# A nanobody on the sheet of a stress-response A/B barrel protein

The binder covers a largely hydrophobic patch of β-strands, together with a neighboring helix and loops, on a stress-response A/B barrel domain-containing protein from Oceanospirillales. It is a nanobody (VHH), and it reaches this surface with all three CDR loops and part of its framework.

Target sequence: MIQHVVLFKLKPDATREQITVMDQSLAALCHSVEGLLFYSGGPNNSPENLERGYNFGFVMAFTDVKARDNYLPHPEHERVKEIIGELLLDAEDNVLVYDYEI

Starting nanobody: QVQLVESGGGLVQAGGSLRLSCAASGLTNGVLFMGWFRQAPGKEREFVAAIPRDGRTVYADSVKGRFTISRDNSKNTQYLQMNSLKPEDTAVYYCAAARFGYESGLLLEAYWGQGTQVTVSS

This is the structural model for those sequences.
């Protein structure tokens, strides 16, 4: 199985409603992307001040490498990326991705 | 603490059926999905079927229409009904489960059973 971990730097003016739509759109991918087993995401609530500007994160689990690789260009994922793109801070490092086998 | 125990493997002729069971202990809360993987000798472990917490069923293309995954929450047990078995289904079948491993983190931990041998003769 592949764990896909993603952190975002969202704009400071992104509203709760906009973030909720993004979160729900990501979660809905579990029903349209083959081999996507699980989604969980949310805003940072850590009091440690170690988030480095990353204020939203999520995790996905995929059946295998093939399922993860098919997700990256998937049309439904591309549609959700348009929603995400409106909320991302304009910075080169606004997305952090870390994948590993579990 | 966490243990997954497979049962129901064995020798069967091509076209036959088997039902695998996986009993989970130490996973009383927080299980996000359960599933089956298999490994033939000298091959990589491959995905077979999964049943996420939301009750969806997910299958590898090679087993769609032949295998059915289900779960009994009252017994904390999942099942794999394998019909129309082929010699290429011969493998050790592993039960798997996943949950969050850290109290505050997003990191998943996977747990694996010891495996049960399925042998399909032609």
């Amino acid at each position: 199985m592949i764990q896909h971990v993603v952190l975002f730097k969202l704009k400071p003016d992104a509203t709760r409603e906009q973030i909720t739509v993004m979160d729900q759109s990501l979660a809905a991918l579990c029903h349209s992307v083959e081999g996507l087993l699980f989604y969980s995401g949310g805003p940072n609530n850590s009091p440690e001040n170690l988030e480095r500007g990353y204020n939203f994160g999520f995790v996905m689990a995929f059946t295998d490498v093939k399922a993860r690789d098919n997700y990256l260009p998937h049309p439904e994922h591309e549609r959700v990326k348009e929603i995400i793109g409106e909320l991302l801070l304009d910075a080169e490092d606004n997305v952090l991705v870390y994948d590993y086998e579990i | 603490q966490v243990q997954l125990v497979e049962s129901g493997g064995g020798l069967v002729q091509a076209g036959g059926s088997l039902r695998l069971s996986c009993a989970a202990s130490g996973l009383t809360n927080g299980v996000l999905f359960m599933g089956w993987f298999r490994q033939a000798p000298g091959k990589e472990r491959e995905f077979v079927a999964a049943i996420p917490r939301d009750g969806r069923t997910v299958y590898a293309d090679s087993v769609k229409g032949r295998f059915t995954i289900s779960r009994d929450n009252s017994k904390n047990t999942q099942y794999l009904q394998m019909n129309s078995l082929k010699p290429e289904d011969t493998a050790v079948y592993y039960c798997a489960a996943a949950r969050f491993g850290y109290e505050s983190g997003l990191l998943l931990e996977a747990y694996w059973g010891q495996g049960t041998q399925v042998t399909v003769s032609s």

Every structure and binding outcome here comes from prediction, and none from experiment. Residues are numbered sequentially along each chain, not by an antibody scheme. Mutations are always in the binder, and each step is compared with the baseline, the best design up to that point.

## CDR1 and CDR3 against the strands

Step 1 makes L32N in CDR1, where the leucine rests against target Phe38. The mutation is disfavored by the calculation, which finds no reliable placement for the nanobody. A polar amide is probably a poor substitute for a hydrocarbon beside that aromatic ring.

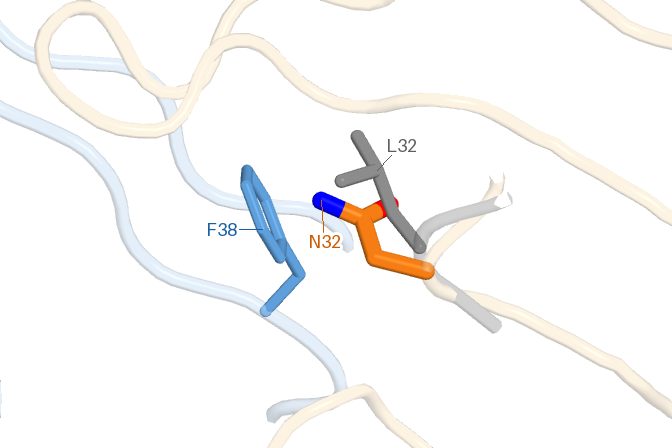
L32N near target Phe38, with the variant overlaid on the earlier pose and the old side chain in gray, the new one in orange and target residues in blue. Each close-up shows one of several predicted models, with close polar atoms joined by dashes; only those that persist from model to model count as bonds in the text.

Step 2 pairs L32I, at the same Phe38 contact, with L107S in CDR3, where the leucine only grazes target Gln3 and Tyr100. The pair scores below the baseline. Again the binding pose is uncertain. Serine removes nonpolar surface and isoleucine changes the side chain's branching, and either could be responsible.

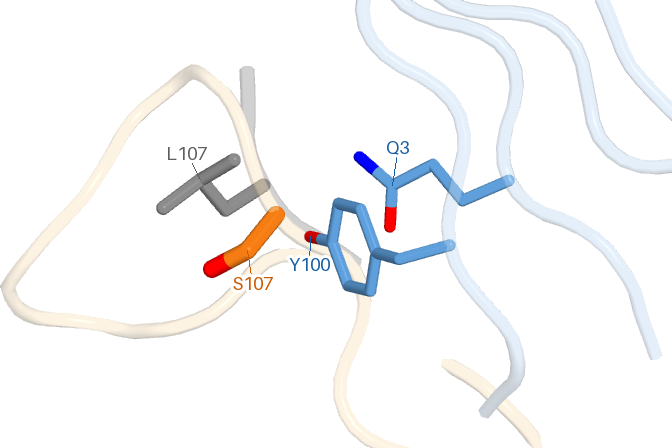
L107S with target Gln3 and Tyr100.

Step 3 makes two CDR3 mutations, Y102E and L106F. Binder Tyr102 has no lasting contact with the target, and Leu106 brushes target Gln3 and Val59. The calculation strongly favors this design, so both mutations enter the baseline. Phe106 now lies against Val59, which binder Phe100 and Leu108 give up, while Glu102 stays clear of the target. The larger ring plausibly covers the sheet better, although its effect cannot be separated from that of the glutamate.

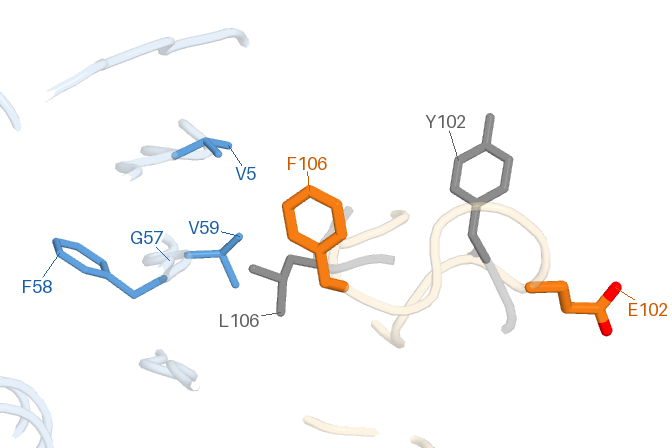
L106F and Y102E with target Val5, Gly57, Phe58 and Val59.

## CDR2 and the aromatic contacts

Step 4 tries V58N in CDR2, replacing a valine that sits against target Leu37. It scores below the baseline. Asn58 still reaches Leu37, but binder Arg56 shifts from target Cys30 to His31 and loses its hydrogen bond to the Leu37 backbone. A polar group on this leucine may be unsuitable in itself, and may also unsettle the nearby arginine.

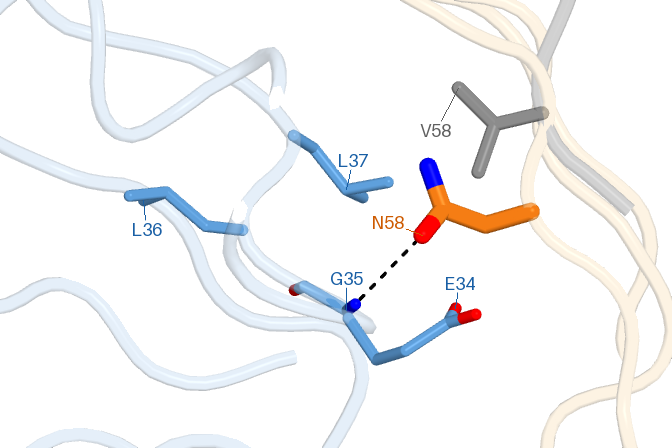
V58N with target Glu34, Gly35, Leu36 and Leu37.

Step 5 exchanges two CDR3 rings for leucines, F100L and F106L. In the baseline, Phe100 covers target Phe38 and Ser40, and Phe106 covers target Val59. The result is strongly disfavored by the calculation. Leu100 only skims Phe38, Ser40 and Val59, Leu106 moves to target Phe58, and binder Leu108 returns to Val59. Broad aromatic side chains seem to suit this stretch of sheet, though the loss cannot be divided between the two.

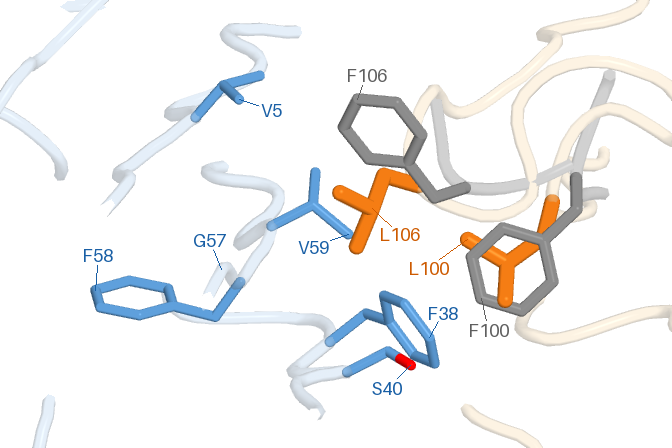
F100L and F106L with target Val5, Phe38, Ser40, Gly57, Phe58 and Val59.

Step 6 is F33A in CDR1, where the ring spans target Met1, Leu37, Phe38 and Ala61. This design falls far below the baseline. Ala33 makes no persistent contact. Binder Ala50 and Pro52 move onto Leu37 and Ala98 onto Met1, while binder Phe47, Leu108 and Trp112 each lose some packing. A methyl group is probably too small to fill this central hydrophobic space.

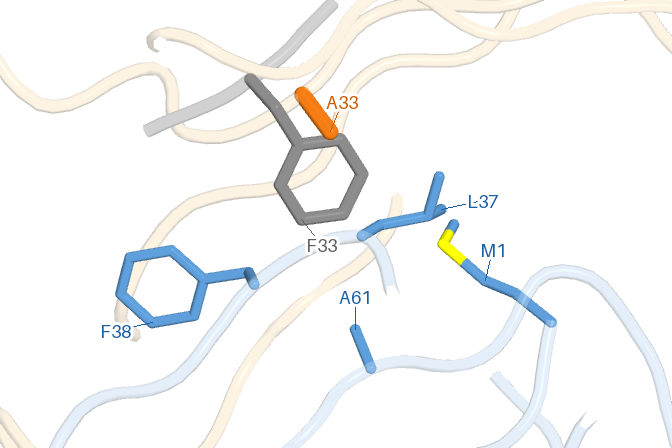
F33A with target Met1, Leu37, Phe38 and Ala61.

## The helix edge and the CDR3 leucines

Step 7 combines R56H in CDR2 with F106L. Arg56 lies along target Cys30 and hydrogen bonds to the backbone of target Leu37, while Phe106 contacts target Val59. The calculation strongly disfavors the combination and yields no dependable pose. Histidine may be too short to reach the backbone, but the ring at 106 disappears at the same time.

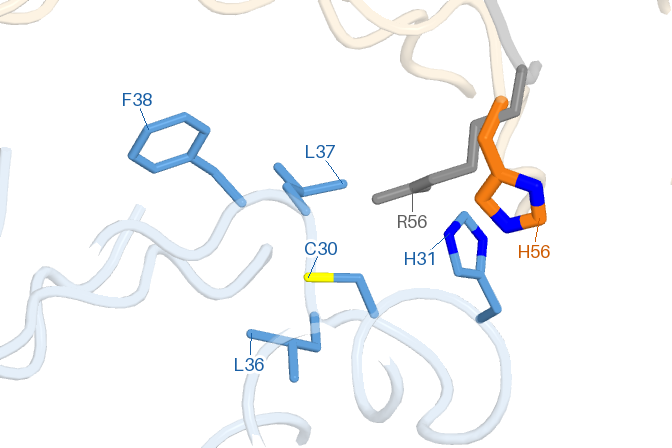
R56H with target Cys30, His31, Leu36, Leu37 and Phe38.

Step 8 puts R56K at that Cys30 and Leu37 contact and adds F100G, at the ring that meets target Phe38 and Ser40. It scores well below the baseline, and the nanobody has no clear placement. Lysine keeps the charge without arginine's flat array of hydrogen-bond donors, and glycine removes the ring and may loosen CDR3. Either change could account for the drop.

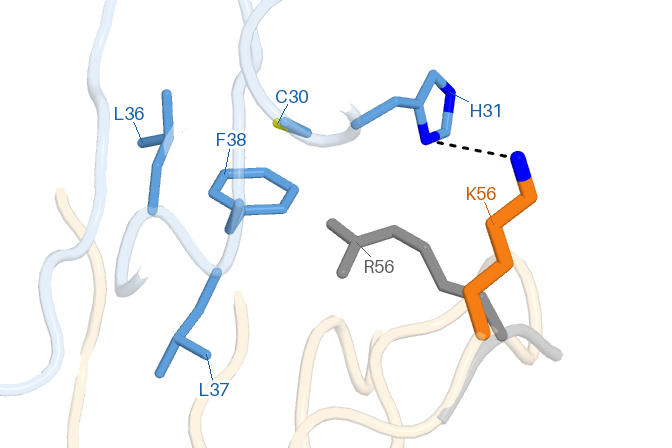
R56K with target Cys30, His31, Leu36, Leu37 and Phe38.

Step 9 joins R56S, again at the Cys30 and Leu37 contact, to L107I. In the present baseline, Leu107 leans on target Gln3 and Val5. This pair is heavily disfavored by the calculation. Ser56 holds no stable contact, and Ile107 keeps Val5 but leaves Gln3. Both positions lose interactions, so both may contribute.

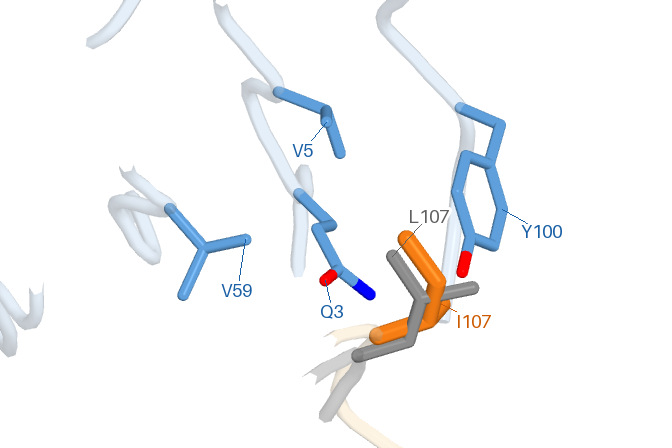
L107I with target Gln3, Val5, Val59 and Tyr100.

Step 10 makes L108G in CDR3. The backbone of Leu108 hydrogen bonds to target Gln3, and the residue fits against target Gln3, Phe38, Ala61 and Ile102. The variant scores far below the baseline, with no trustworthy pose. Glycine could in principle keep the backbone bond, so lost packing and added flexibility are the likelier causes.

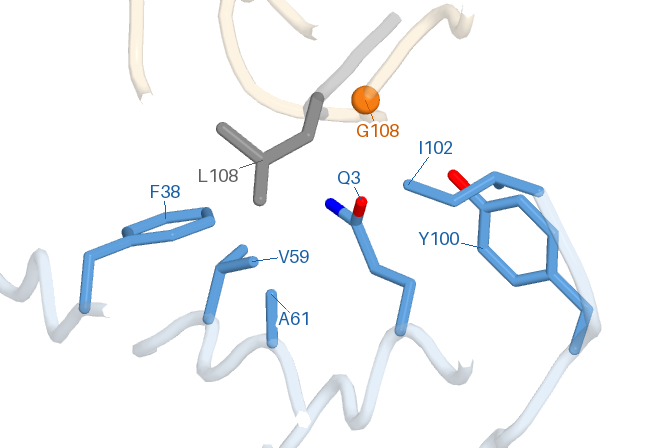
L108G with target Gln3, Phe38, Val59, Ala61, Tyr100 and Ile102.

## Side chains around target Phe38

Step 11 tries L32V, shortening the CDR1 leucine that touches target Phe38. It scores about level with the baseline and is not carried forward. Val32 keeps the Phe38 contact, although binder Leu108 slips off target Ile102. Set beside the asparagine result, this suggests that nonpolar character matters more than length here.

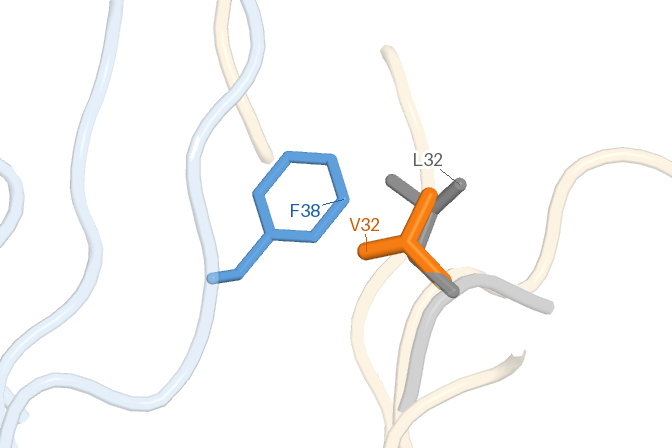
L32V with target Phe38.

Step 12 makes the same substitution in CDR3, L108V, at the residue that bonds to target Gln3 and also contacts target Phe38, Ala61 and Ile102. The calculation disfavors it by a wide margin. Val108 retains the hydrogen bond and most of its partners but no longer reaches Ala61. Despite a few new contacts elsewhere, binder Phe33 also loses Ala61, binder Phe100 leaves Phe38, and Leu107 leaves target Val5. Leucine's length and shape appear to help seat the surrounding side chains.

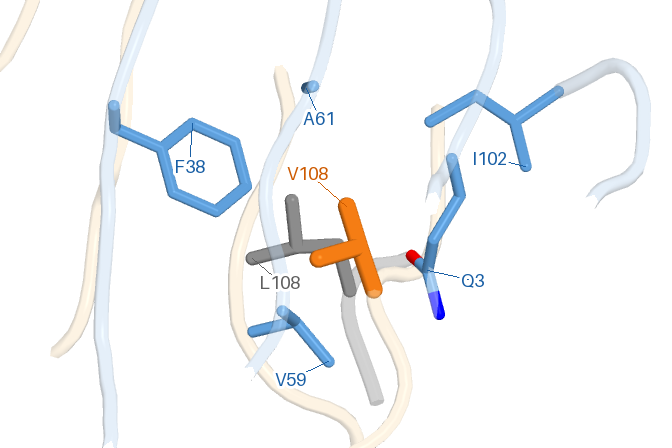
L108V with target Gln3, Phe38, Val59, Ala61 and Ile102.

Step 13 is F33I, at the CDR1 ring bridging target Met1, Leu37, Phe38 and Ala61. It scores above the baseline and is kept. Ile33 holds all of these except Ala61. Binder Ala50 and Pro52 now meet Leu37 and Arg56 gains target His31, while binder Phe47 leaves Leu37 and Trp112 leaves Met1. Isoleucine may let CDR2 settle closer while still filling the space that alanine leaves empty.

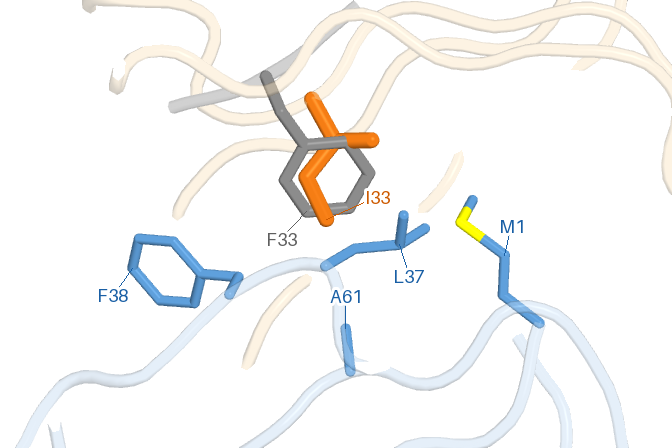
F33I with target Met1, Leu37, Phe38 and Ala61.

## The margins of the patch, from Cys30 to Met1

Step 14 tests R56S alone. Arg56 now hydrogen bonds to the backbone of target Cys30, Leu36 and Leu37 and lies against Cys30 and His31. The mutation is disfavored by the calculation. Ser56 has no lasting hold on the target, presumably because it is too short to reach those backbone groups. Here the loss can be assigned to replacing the arginine.

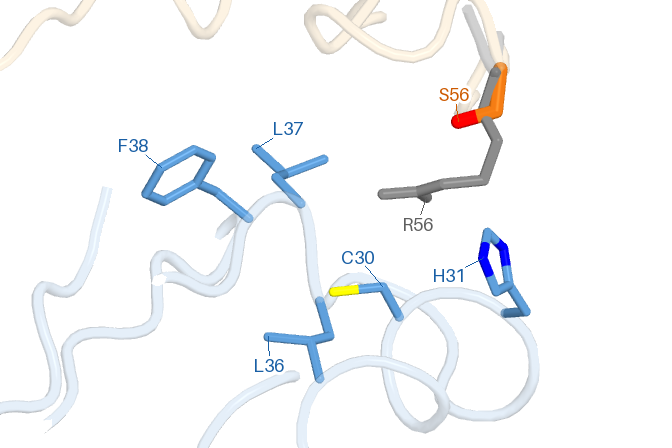
R56S with target Cys30, His31, Leu36, Leu37 and Phe38.

Step 15 combines L32V, at the contact with target Phe38, and A98V in CDR3, where alanine just reaches target Met1. The calculation favors the pair, and both join the baseline. Val32 stays on Phe38, and Val98 packs against Met1. Binder Trp112 regains Met1 and Leu108 gains target Val59, while Leu107 loses target Gln3. Since L32V alone made little difference in step 11, better packing around the methionine is the likelier source of the gain, though that comparison predates Ile33.

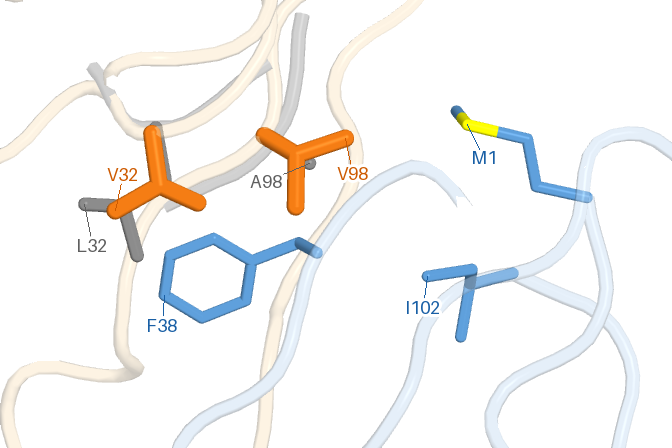
L32V and A98V with target Met1, Phe38 and Ile102.

Step 16 makes D54E in CDR2, where the aspartate lightly touches target His31. The design scores below the baseline. Glu54 finds no steady partner, binder Pro52 loses target Leu37, and Arg56 loses both its packing and its hydrogen bond at target Cys30. With the charge unchanged, the longer side chain may be disturbing the loop that positions the arginine.

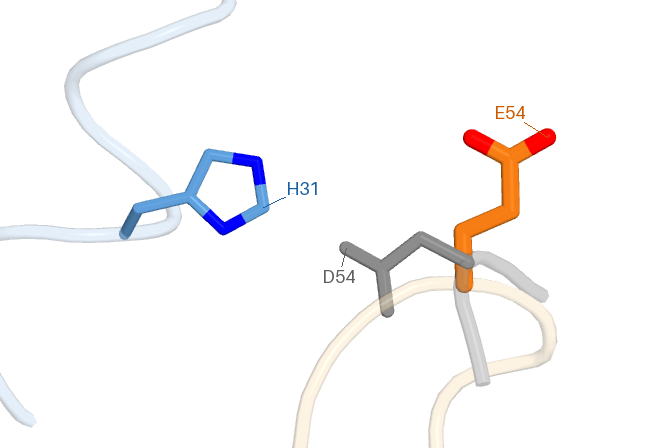
D54E with target His31.

Step 17 tries P52R, replacing the CDR2 proline that rests on target Leu37. It is disfavored by the calculation. Arg52 makes only glancing contact with target Cys30 and Leu37, binder Ala50 leaves Leu37, and Arg56 loses its bond to the Leu37 backbone. A compact, rigid proline probably suits both the leucine and the loop's shape better than a long, charged chain.

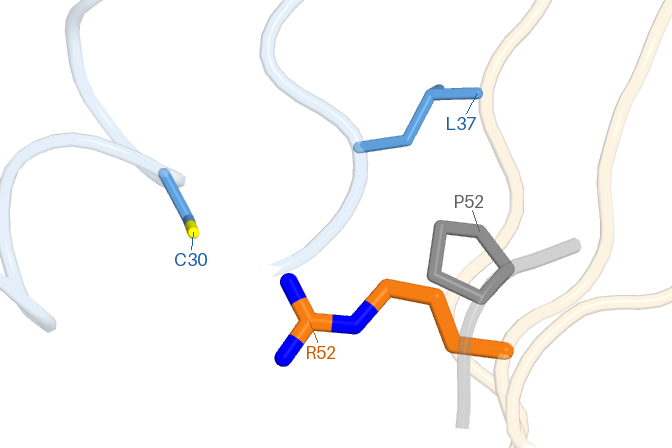
P52R with target Cys30 and Leu37.

## The whole interface

The best design is the baseline from step 15, carrying L32V, F33I, A98V, Y102E and L106F. It scores far above the starting nanobody, and its interface is predicted with confidence.

Best design: QVQLVESGGGLVQAGGSLRLSCAASGLTNGVVIMGWFRQAPGKEREFVAAIPRDGRTVYADSVKGRFTISRDNSKNTQYLQMNSLKPEDTAVYYCAAVRFGEESGFLLEAYWGQGTQVTVSS

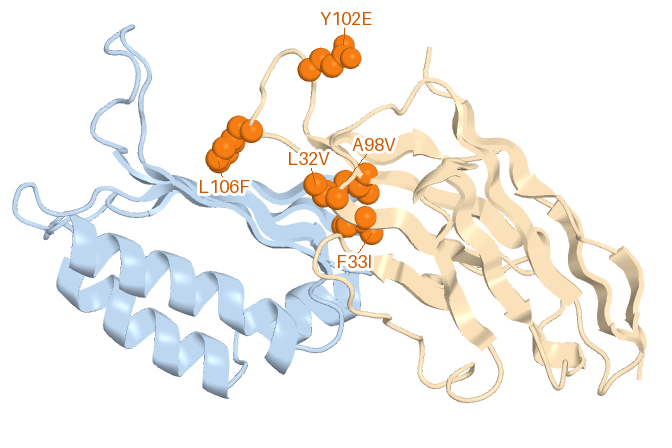
The whole final complex, with the target in pale blue, the binder in pale orange and the side chains that differ from the start as orange spheres.

The predictions favor close hydrophobic coverage of the target's strands. Target Leu37 and Phe38 take a mid-sized aliphatic residue at binder position 33, flanked by nonpolar Val32, Pro52 and Val58. In CDR3, the preferred designs keep Phe100 over target Phe38 and Ser40, and Phe106 over target Gly57, Phe58 and Val59, although neither ring was tested alone. Binder Leu108 supplies a backbone hydrogen bond to target Gln3 along with packing that valine and glycine do not match. Target Met1 is enclosed by binder Val98 and the framework residues Phe37 and Trp112.

At the helix edge, the calculation prefers binder Arg56, long enough to hydrogen bond to the backbone of target Cys30 and Leu37, with Pro52 and Asp54 left in place nearby. It disfavors polar substitutions against target Leu37 and Phe38, very small residues at binder positions 33 and 108, and CDR2 changes that pull the arginine off the target's backbone.